The starting design is an 85-residue minibinder directed at an RCK N-terminal domain-containing protein from Paenibacillus.

Target sequence: MNKERIAVVGSSEACINFIRQLLYRKLPFTVLTNNKQEAKRLHAIGASSIIQIQTGAAKIAIPEFAVQDVYIFESSLALSCRYLQICRQWTSGNIYIITHKWNPRAIYKGLGADHVIYTQAEEVGFLLADREPGE

Starting binder sequence: SNEEFIEIIRELRSELEGGGMSSDQELQIVLQIIRVLIRLAMNENPKLRSRLEKVHAKLEEVERNPEPTAEAVISILRPLMEVLQ

The binder meets the target through its first two helices and the loop between them. Helix 1 runs past target Ser76, Leu77, Lys101 and Asn103, while the loop and the start of helix 2 reach target Ala78 and the Thr55–Ala58 loop. Further along helix 2, binder Ile29, Ile33, Val36, Leu37 and Leu40 lie across two target helices, one bearing Leu77 to Gln85 and the other Ala106 to Leu111.

All structures and outcomes here are computed, with no laboratory measurement behind them. Each design is compared with the parent sequence, the best one so far, and replacements are made together, so their separate effects are usually uncertain.

The first design, G20I+S75A, changes a loop glycine and a serine in helix 4, neither in steady contact with the target. The variant is predicted to bind worse and is dropped. Neither new residue makes a lasting contact, so the interface offers no explanation. The loop may need a backbone shape that glycine adopts more easily than branched isoleucine.

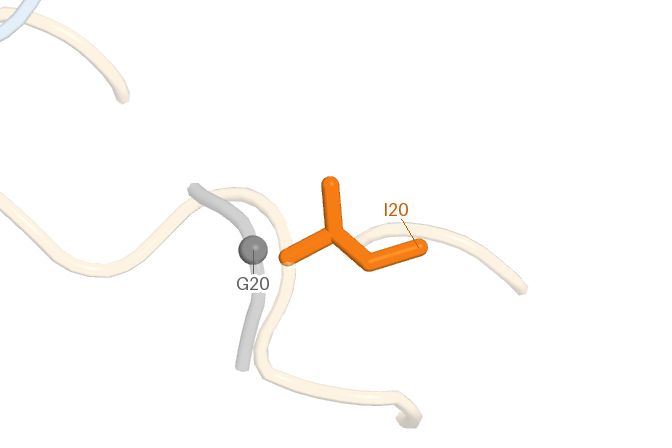
G20I, with no target residue near enough to draw; close-ups show the old side chain in gray, the new one in orange and target residues in blue. Throughout, dashed lines are the polar contacts of just the one model drawn; some don't hold up in repeat predictions, and the text doesn't count them.

In E15D+I29Q, the outgoing Glu15 of helix 1 hydrogen-bonds to target Ser76 and the Leu77 backbone, and Ile29 rests against target Cys81, Arg82 and Gln85. The predicted consequence for complex formation is a loss. Gln29 keeps the same neighbours, but Asp15 only grazes target Ser76 and Ala78. One methylene shorter than glutamate, it probably cannot reach its hydrogen-bond partners.

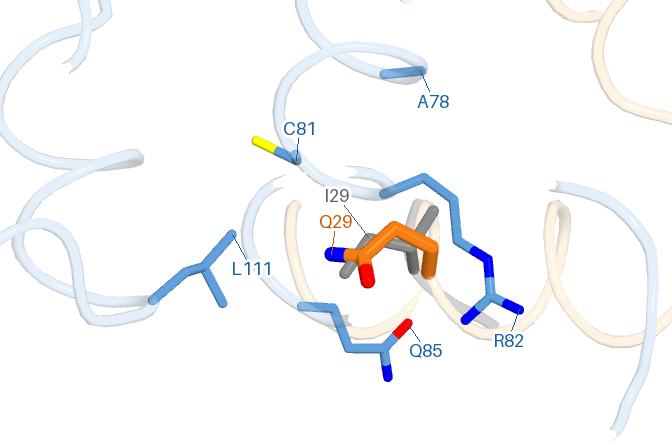
I29Q beside target Cys81, Arg82 and Gln85.

E11A+Q32R replaces Glu11 in helix 1, which forms a salt bridge with target Lys101 and a hydrogen bond to the Leu77 backbone, and Gln32 in helix 2, which brushes target Gln85 and Leu111. Judged against the parent sequence, it confers diminished predicted binding. Arg32 remains marginal and Ala11 loses touch with the target, suggesting that position 11 needs a long polar side chain.

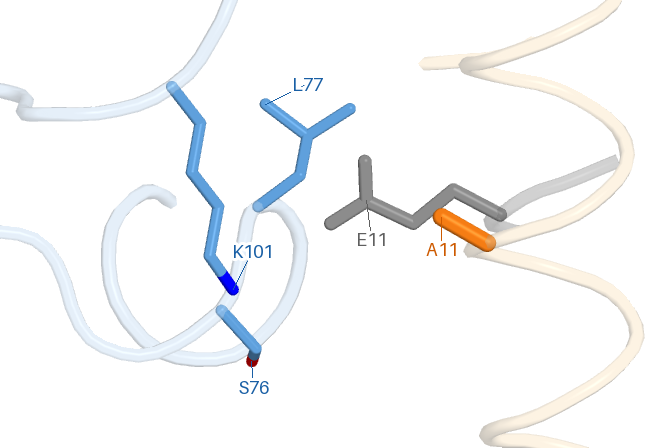
E11A with target Ser76, Leu77 and Lys101.

L12W+L37K alters two leucines, Leu12 in helix 1 against target Leu77 and Leu37 in helix 2 against target Ile107. This variant is expected to bind far worse and is discarded. No reliable bound arrangement emerges, so its contacts cannot be read. Tryptophan may be too bulky here, and lysine would bring charge to a hydrophobic contact.

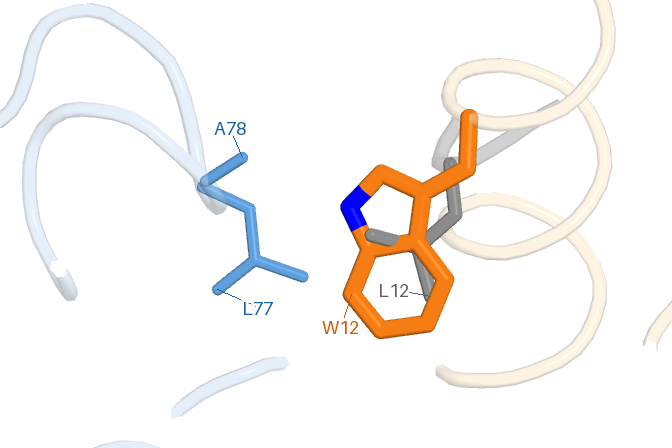
L12W laid onto the parent's pose, near target Leu77 and Ala78.

E15G+Q32M removes the glutamate bonded to target Ser76 and Leu77, together with the glutamine at the edge of target Gln85 and Leu111. The modelled effect on complex formation is a large loss. Met32 settles against target Leu111, but Gly15 holds nothing. Binder Glu11 and Ser23 also lose their backbone hydrogen bonds to target Leu77 and Gly56. Glycine probably both removes an anchor and loosens helix 1.

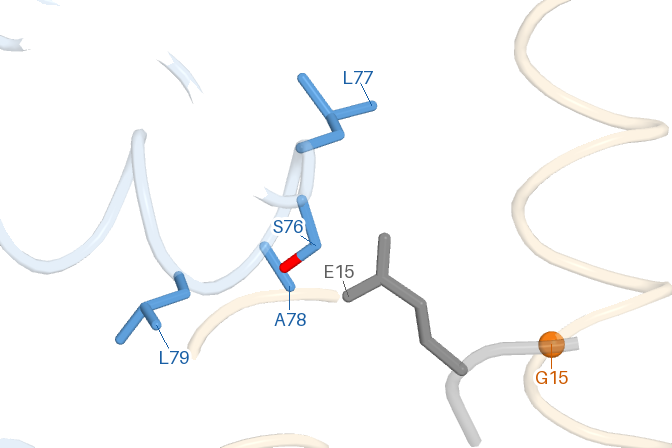
E15G beside target Ser76, Leu77, Ala78 and Leu79.

L37N+L40I changes the helix 2 leucines that cover target Ile107 and Ala106, respectively. Relative to the parent sequence, it confers greatly diminished predicted binding. Ile40 still meets target Ala106, whereas Asn37 has no stable partner. The likelier cause is the loss of hydrophobic cover over Ile107.

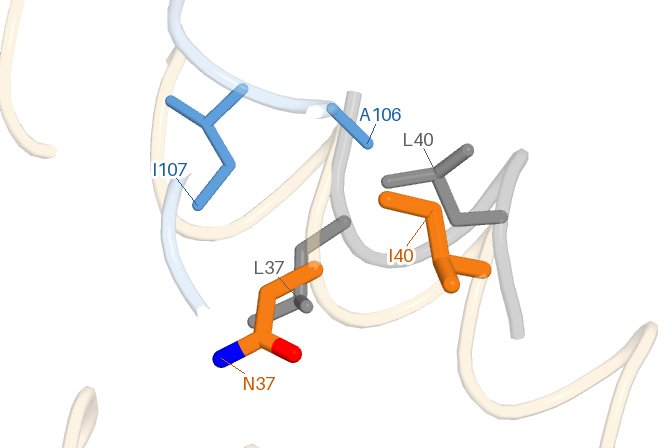
L37N+L40I with target Ala106 and Ile107.

I33V+L40I pairs the same replacement opposite target Ala106 with a shortening of Ile33, which bridges target Leu77, Ala78, Cys81 and Ile107. The variant is predicted to bind worse and is set aside. Ile40 again keeps its contact, while Val33 retains Cys81 and Ile107 but no longer reaches Leu77 or Ala78. Valine appears to underfill the space between the target helices.

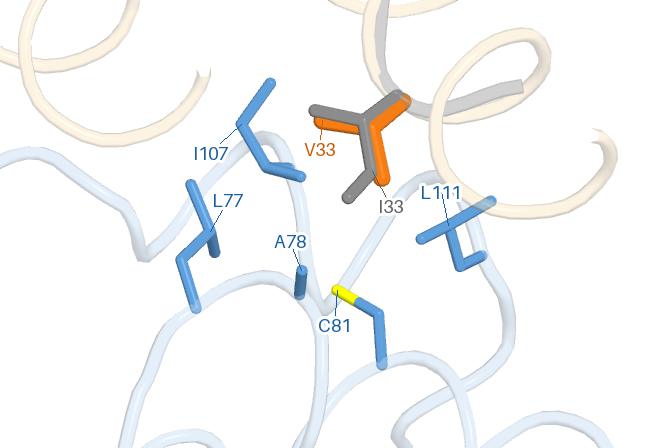
I33V among target Leu77, Ala78, Cys81 and Ile107.

L12M+I29K replaces the leucine on target Leu77 and the isoleucine on target Cys81, Arg82 and Gln85. For complex formation, the computed result is a large loss. The binder has no dependable placement, so any reason is tentative. Lysine would put a long, positive side chain near target Arg82, and flexible methionine may fit Leu77 less well than leucine.

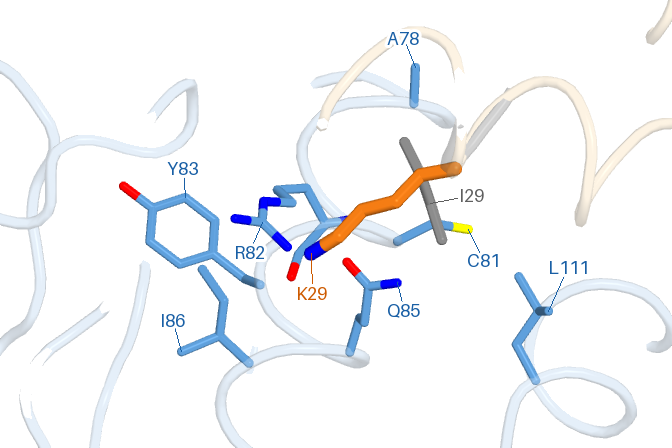
I29K laid onto the parent's pose, near target Cys81, Arg82 and Gln85.

In I8A+Q25L, the original Ile8 of helix 1 lies against target Asn103, and Gln25, early in helix 2, against target Ala58. Compared with the parent sequence, predicted binding is much weaker. Ala8 only skims target Leu77 and Ile107, while Leu25 spreads over target Gly56, Ala57, Ala58 and Arg82. Binder Ile29, Ile33 and Val36 lose contact with target Cys81, Leu77 and Ile107, respectively, suggesting that helix 2 shifts out of its seat.

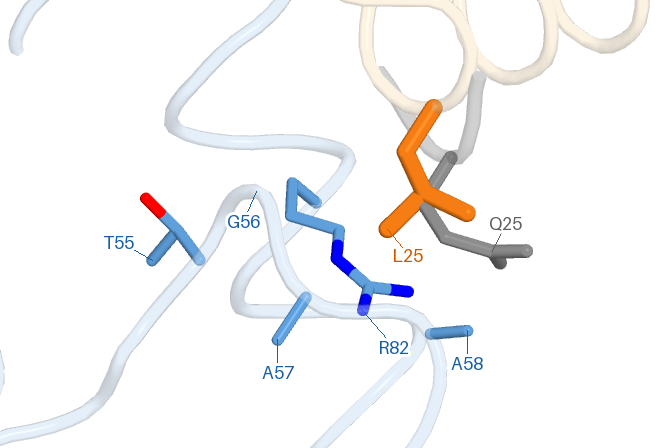
Q25L with target Gly56, Ala57, Ala58 and Arg82.

E26A+Q32L changes Glu26 in helix 2, which leans on target Thr55 and Gly56, and the peripheral Gln32. The variant is expected to bind worse and is not kept. Leu32 engages target Leu111, but Ala26 falls short of the target loop, and binder Glu11 and Glu15 lose hydrogen bonds to target Leu77 and Ser76. The added hydrophobic contact apparently cannot offset these losses.

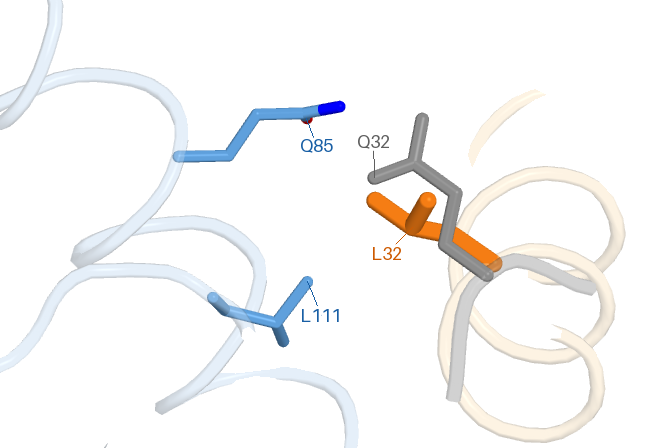
Q32L beside target Gln85 and Leu111.

V30I+I33V enlarges Val30, which just reaches target Ala78, and trims Ile33 one helical turn away, where it spans both target helices. The predicted consequence for the complex is a loss. Ile30 now contacts target Ala78 and binder Met21 gains target Leu79, but Val33 again gives up Leu77 and Ala78. Extra bulk nearby does not seem to substitute for isoleucine at position 33.

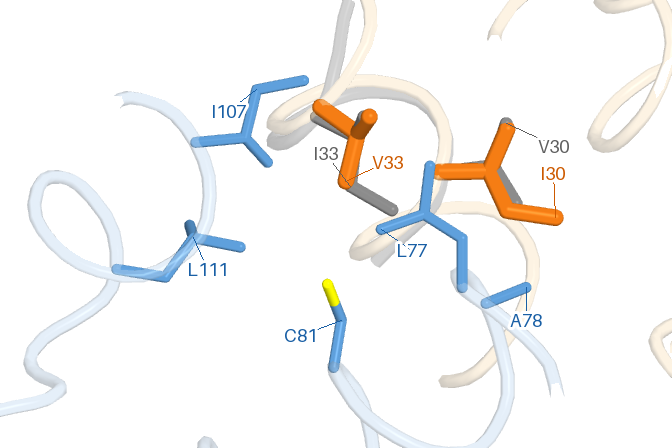
V30I+I33V with target Leu77, Ala78, Cys81 and Ile107.

E4D+I8S shortens two helix 1 residues that both rest against target Asn103. Judged against the parent sequence, it confers improved predicted binding and becomes the new parent. Asp4 keeps its contact, while Ser8 hydrogen-bonds to both the side chain and the backbone of Asn103. A hydroxyl plausibly suits this polar loop residue better than isoleucine or alanine, whose side chains cannot form such bonds.

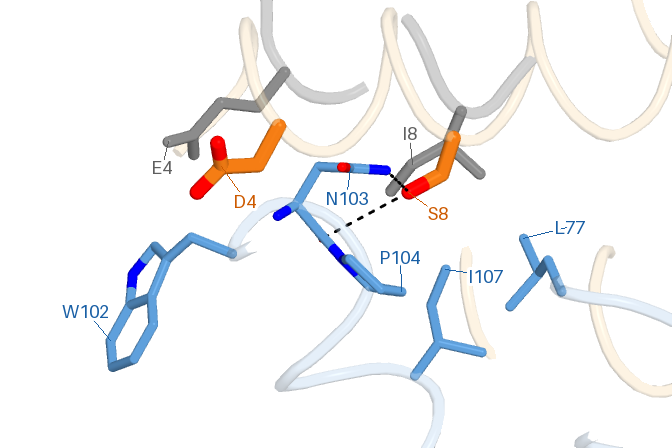
E4D+I8S near target Trp102, Asn103 and Pro104.

E7K+S8N reverses the charge of Glu7, which in the new parent contacts target Asn103, and replaces the serine bonded to that same residue. The variant shows no real gain or loss in predicted binding, and the parent stays. Lys7 keeps the contact, and Asn8 preserves the hydrogen bonds while also meeting target Leu77 and Ile107. Either small, neutral polar residue seems able to serve at position 8.

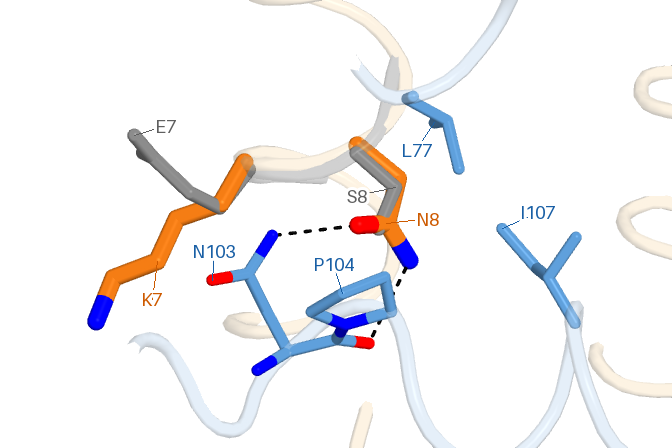
E7K+S8N with target Leu77, Asn103 and Ile107.

S8E+E11V replaces Ser8 and Glu11, both now hydrogen-bonded to target Asn103, with Glu11 also paired to target Lys101. The modelled effect on complex formation is a large loss. Glu8 makes only glancing contacts, Val11 makes no steady one, and binder Glu15 disengages from target Ala78. Removing both polar links to Asn103 probably unseats helix 1.

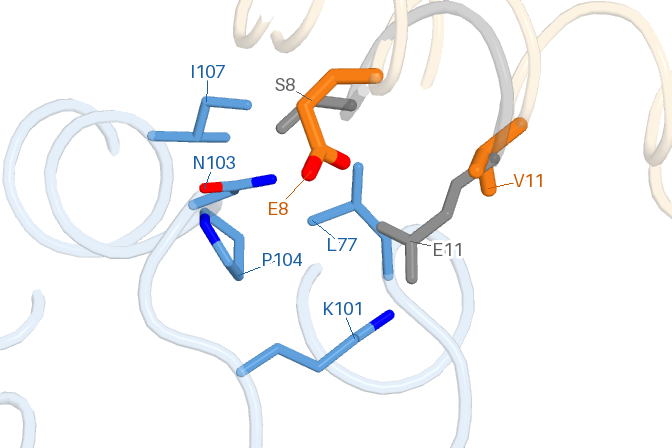
S8E+E11V near target Leu77, Lys101 and Asn103.

E11R+I29T reverses the charge facing target Lys101 and Asn103, and shortens the isoleucine on target Cys81, Arg82 and Gln85. Against the parent sequence, it confers improved predicted binding and is carried forward. Arg11 bonds to Asn103, lies along Lys101 despite their like charges, and forms a salt bridge with target Glu74. Thr29 keeps isoleucine's neighbours and adds a hydrogen bond to Gln85, probably because it combines a similar branched shape with a hydroxyl. Either replacement could account for the gain.

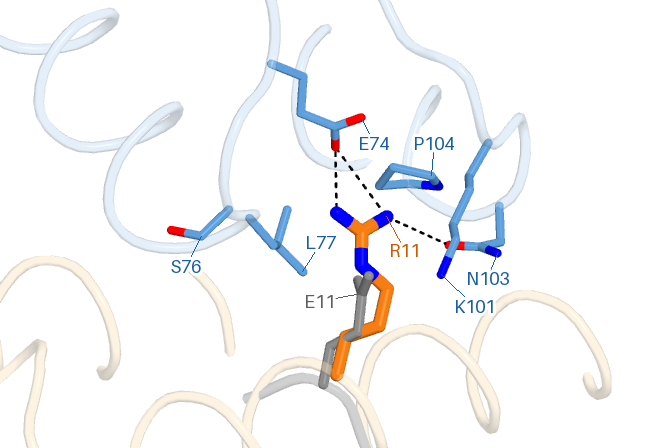
E11R with target Glu74, Lys101 and Asn103.

L40H+S75A changes Leu40, now against target Ala106 and Ile107, and the helix 4 serine that lies away from the interface. The variant is predicted to bind better and becomes the parent. His40 contacts only Ala106, and Ala75 has no steady partner. Elsewhere, binder Phe5 gains target Pro104, Leu12 gains target Ala78, and Ser8 picks up hydrogen bonding to target Asn103. Binder Asp4 and Glu7 leave Asn103, and Arg11 loses its salt bridge. The replaced residues' own contacts do not explain the gain, which may reflect a resettling of helix 1.

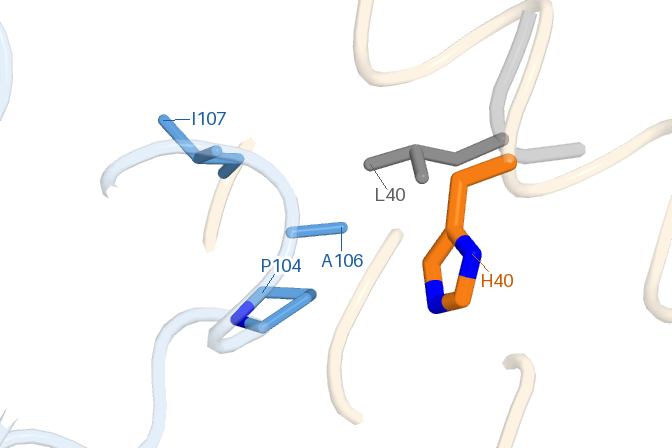
L40H beside target Pro104, Ala106 and Ile107.

M21I+Q25Y replaces the loop methionine lying on target Ala78 and Leu79, and the glutamine on target Ala58. The computed consequence for the complex is a loss. Tyr25 covers target Ala57 and Ala58, but Ile21 keeps only Ala78. Binder Leu12 and Glu15 lose packing against Ala78, and Glu15 loses its bond to the Leu79 backbone. Methionine's longer reach may help hold this region together.

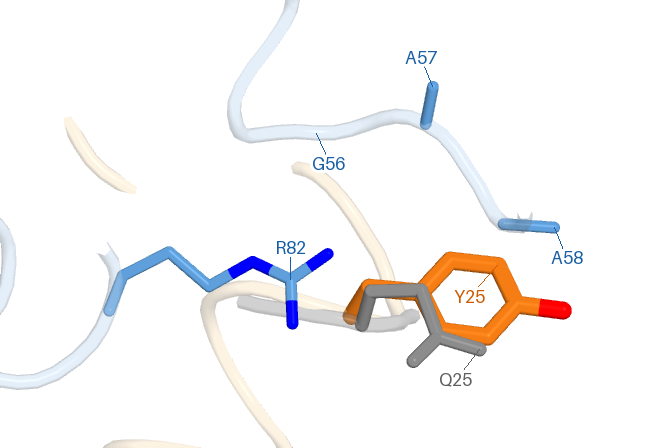
Q25Y with target Gly56, Ala57, Ala58 and Arg82.

Q25I+I33F changes the glutamine on target Ala58 and the isoleucine now nested among target Ala78, Cys81, Ile107 and Leu111. Judged against the parent sequence, predicted binding is greatly diminished. Ile25 spreads across the target loop and Arg82, while Phe33 trades Ala78 and Leu111 for Leu77 and Pro104. Binder Arg11 regains target Glu74, but Phe5, Leu12 and Glu15 lose their links to target Pro104, Ala78 and Ser76, respectively. The aromatic ring may be too large, displacing helix 1.

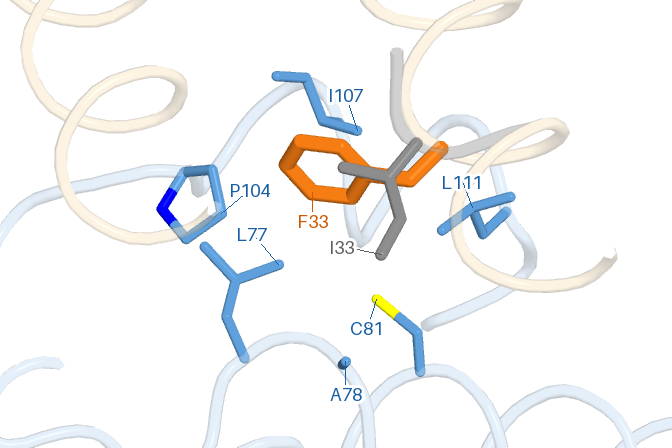
I33F among target Leu77, Ala78, Cys81, Pro104, Ile107 and Leu111.

The best design overall carries E4D+I8S+E11R+I29T+L40H+S75A. It is predicted to bind far better than the starting design, and its interface is modelled with confidence.

Final binder sequence: SNEDFIESIRRLRSELEGGGMSSDQELQTVLQIIRVLIRHAMNENPKLRSRLEKVHAKLEEVERNPEPTAEAVIAILRPLMEVLQ

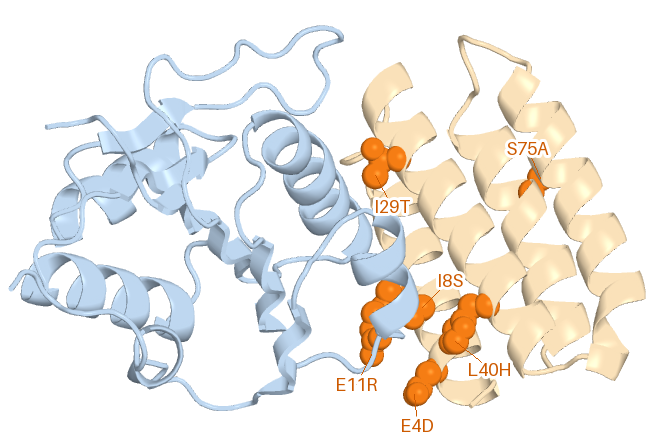
The final complex, with the target in pale blue, the binder in pale orange and the side chains that differ from the start as orange spheres.

For this target, the predictions favor a closely fitted hydrophobic centre flanked by hydrogen bonds. Binder Ile33 fills the space between the target helices, with Leu12 on target Leu77 and Ala78, Leu37 on target Ile107, and Met21 on target Ala78 and Leu79. Around them, the favored residues are a small, neutral polar one at position 8 and a long polar one at position 11, both bonding to target Asn103. Position 15 suits glutamate, which reaches target Ser76 and the backbone of Leu77 to Leu79, and position 29 suits threonine, which bonds to target Gln85. Binder Ser23, Gln25 and Glu26 hold the target's Thr55–Ala58 loop, and histidine is accommodated at position 40 beside target Ala106.

Although these preferences rest on paired replacements, the predictions argue against shrinking or enlarging position 33, shortening positions 15 or 26, making position 37 polar, or placing a long side chain at position 29. They also disfavor hydrophobic replacements for binder Gln25 and Gln32, which add local contacts but consistently appear in designs that lose others and are predicted to bind worse.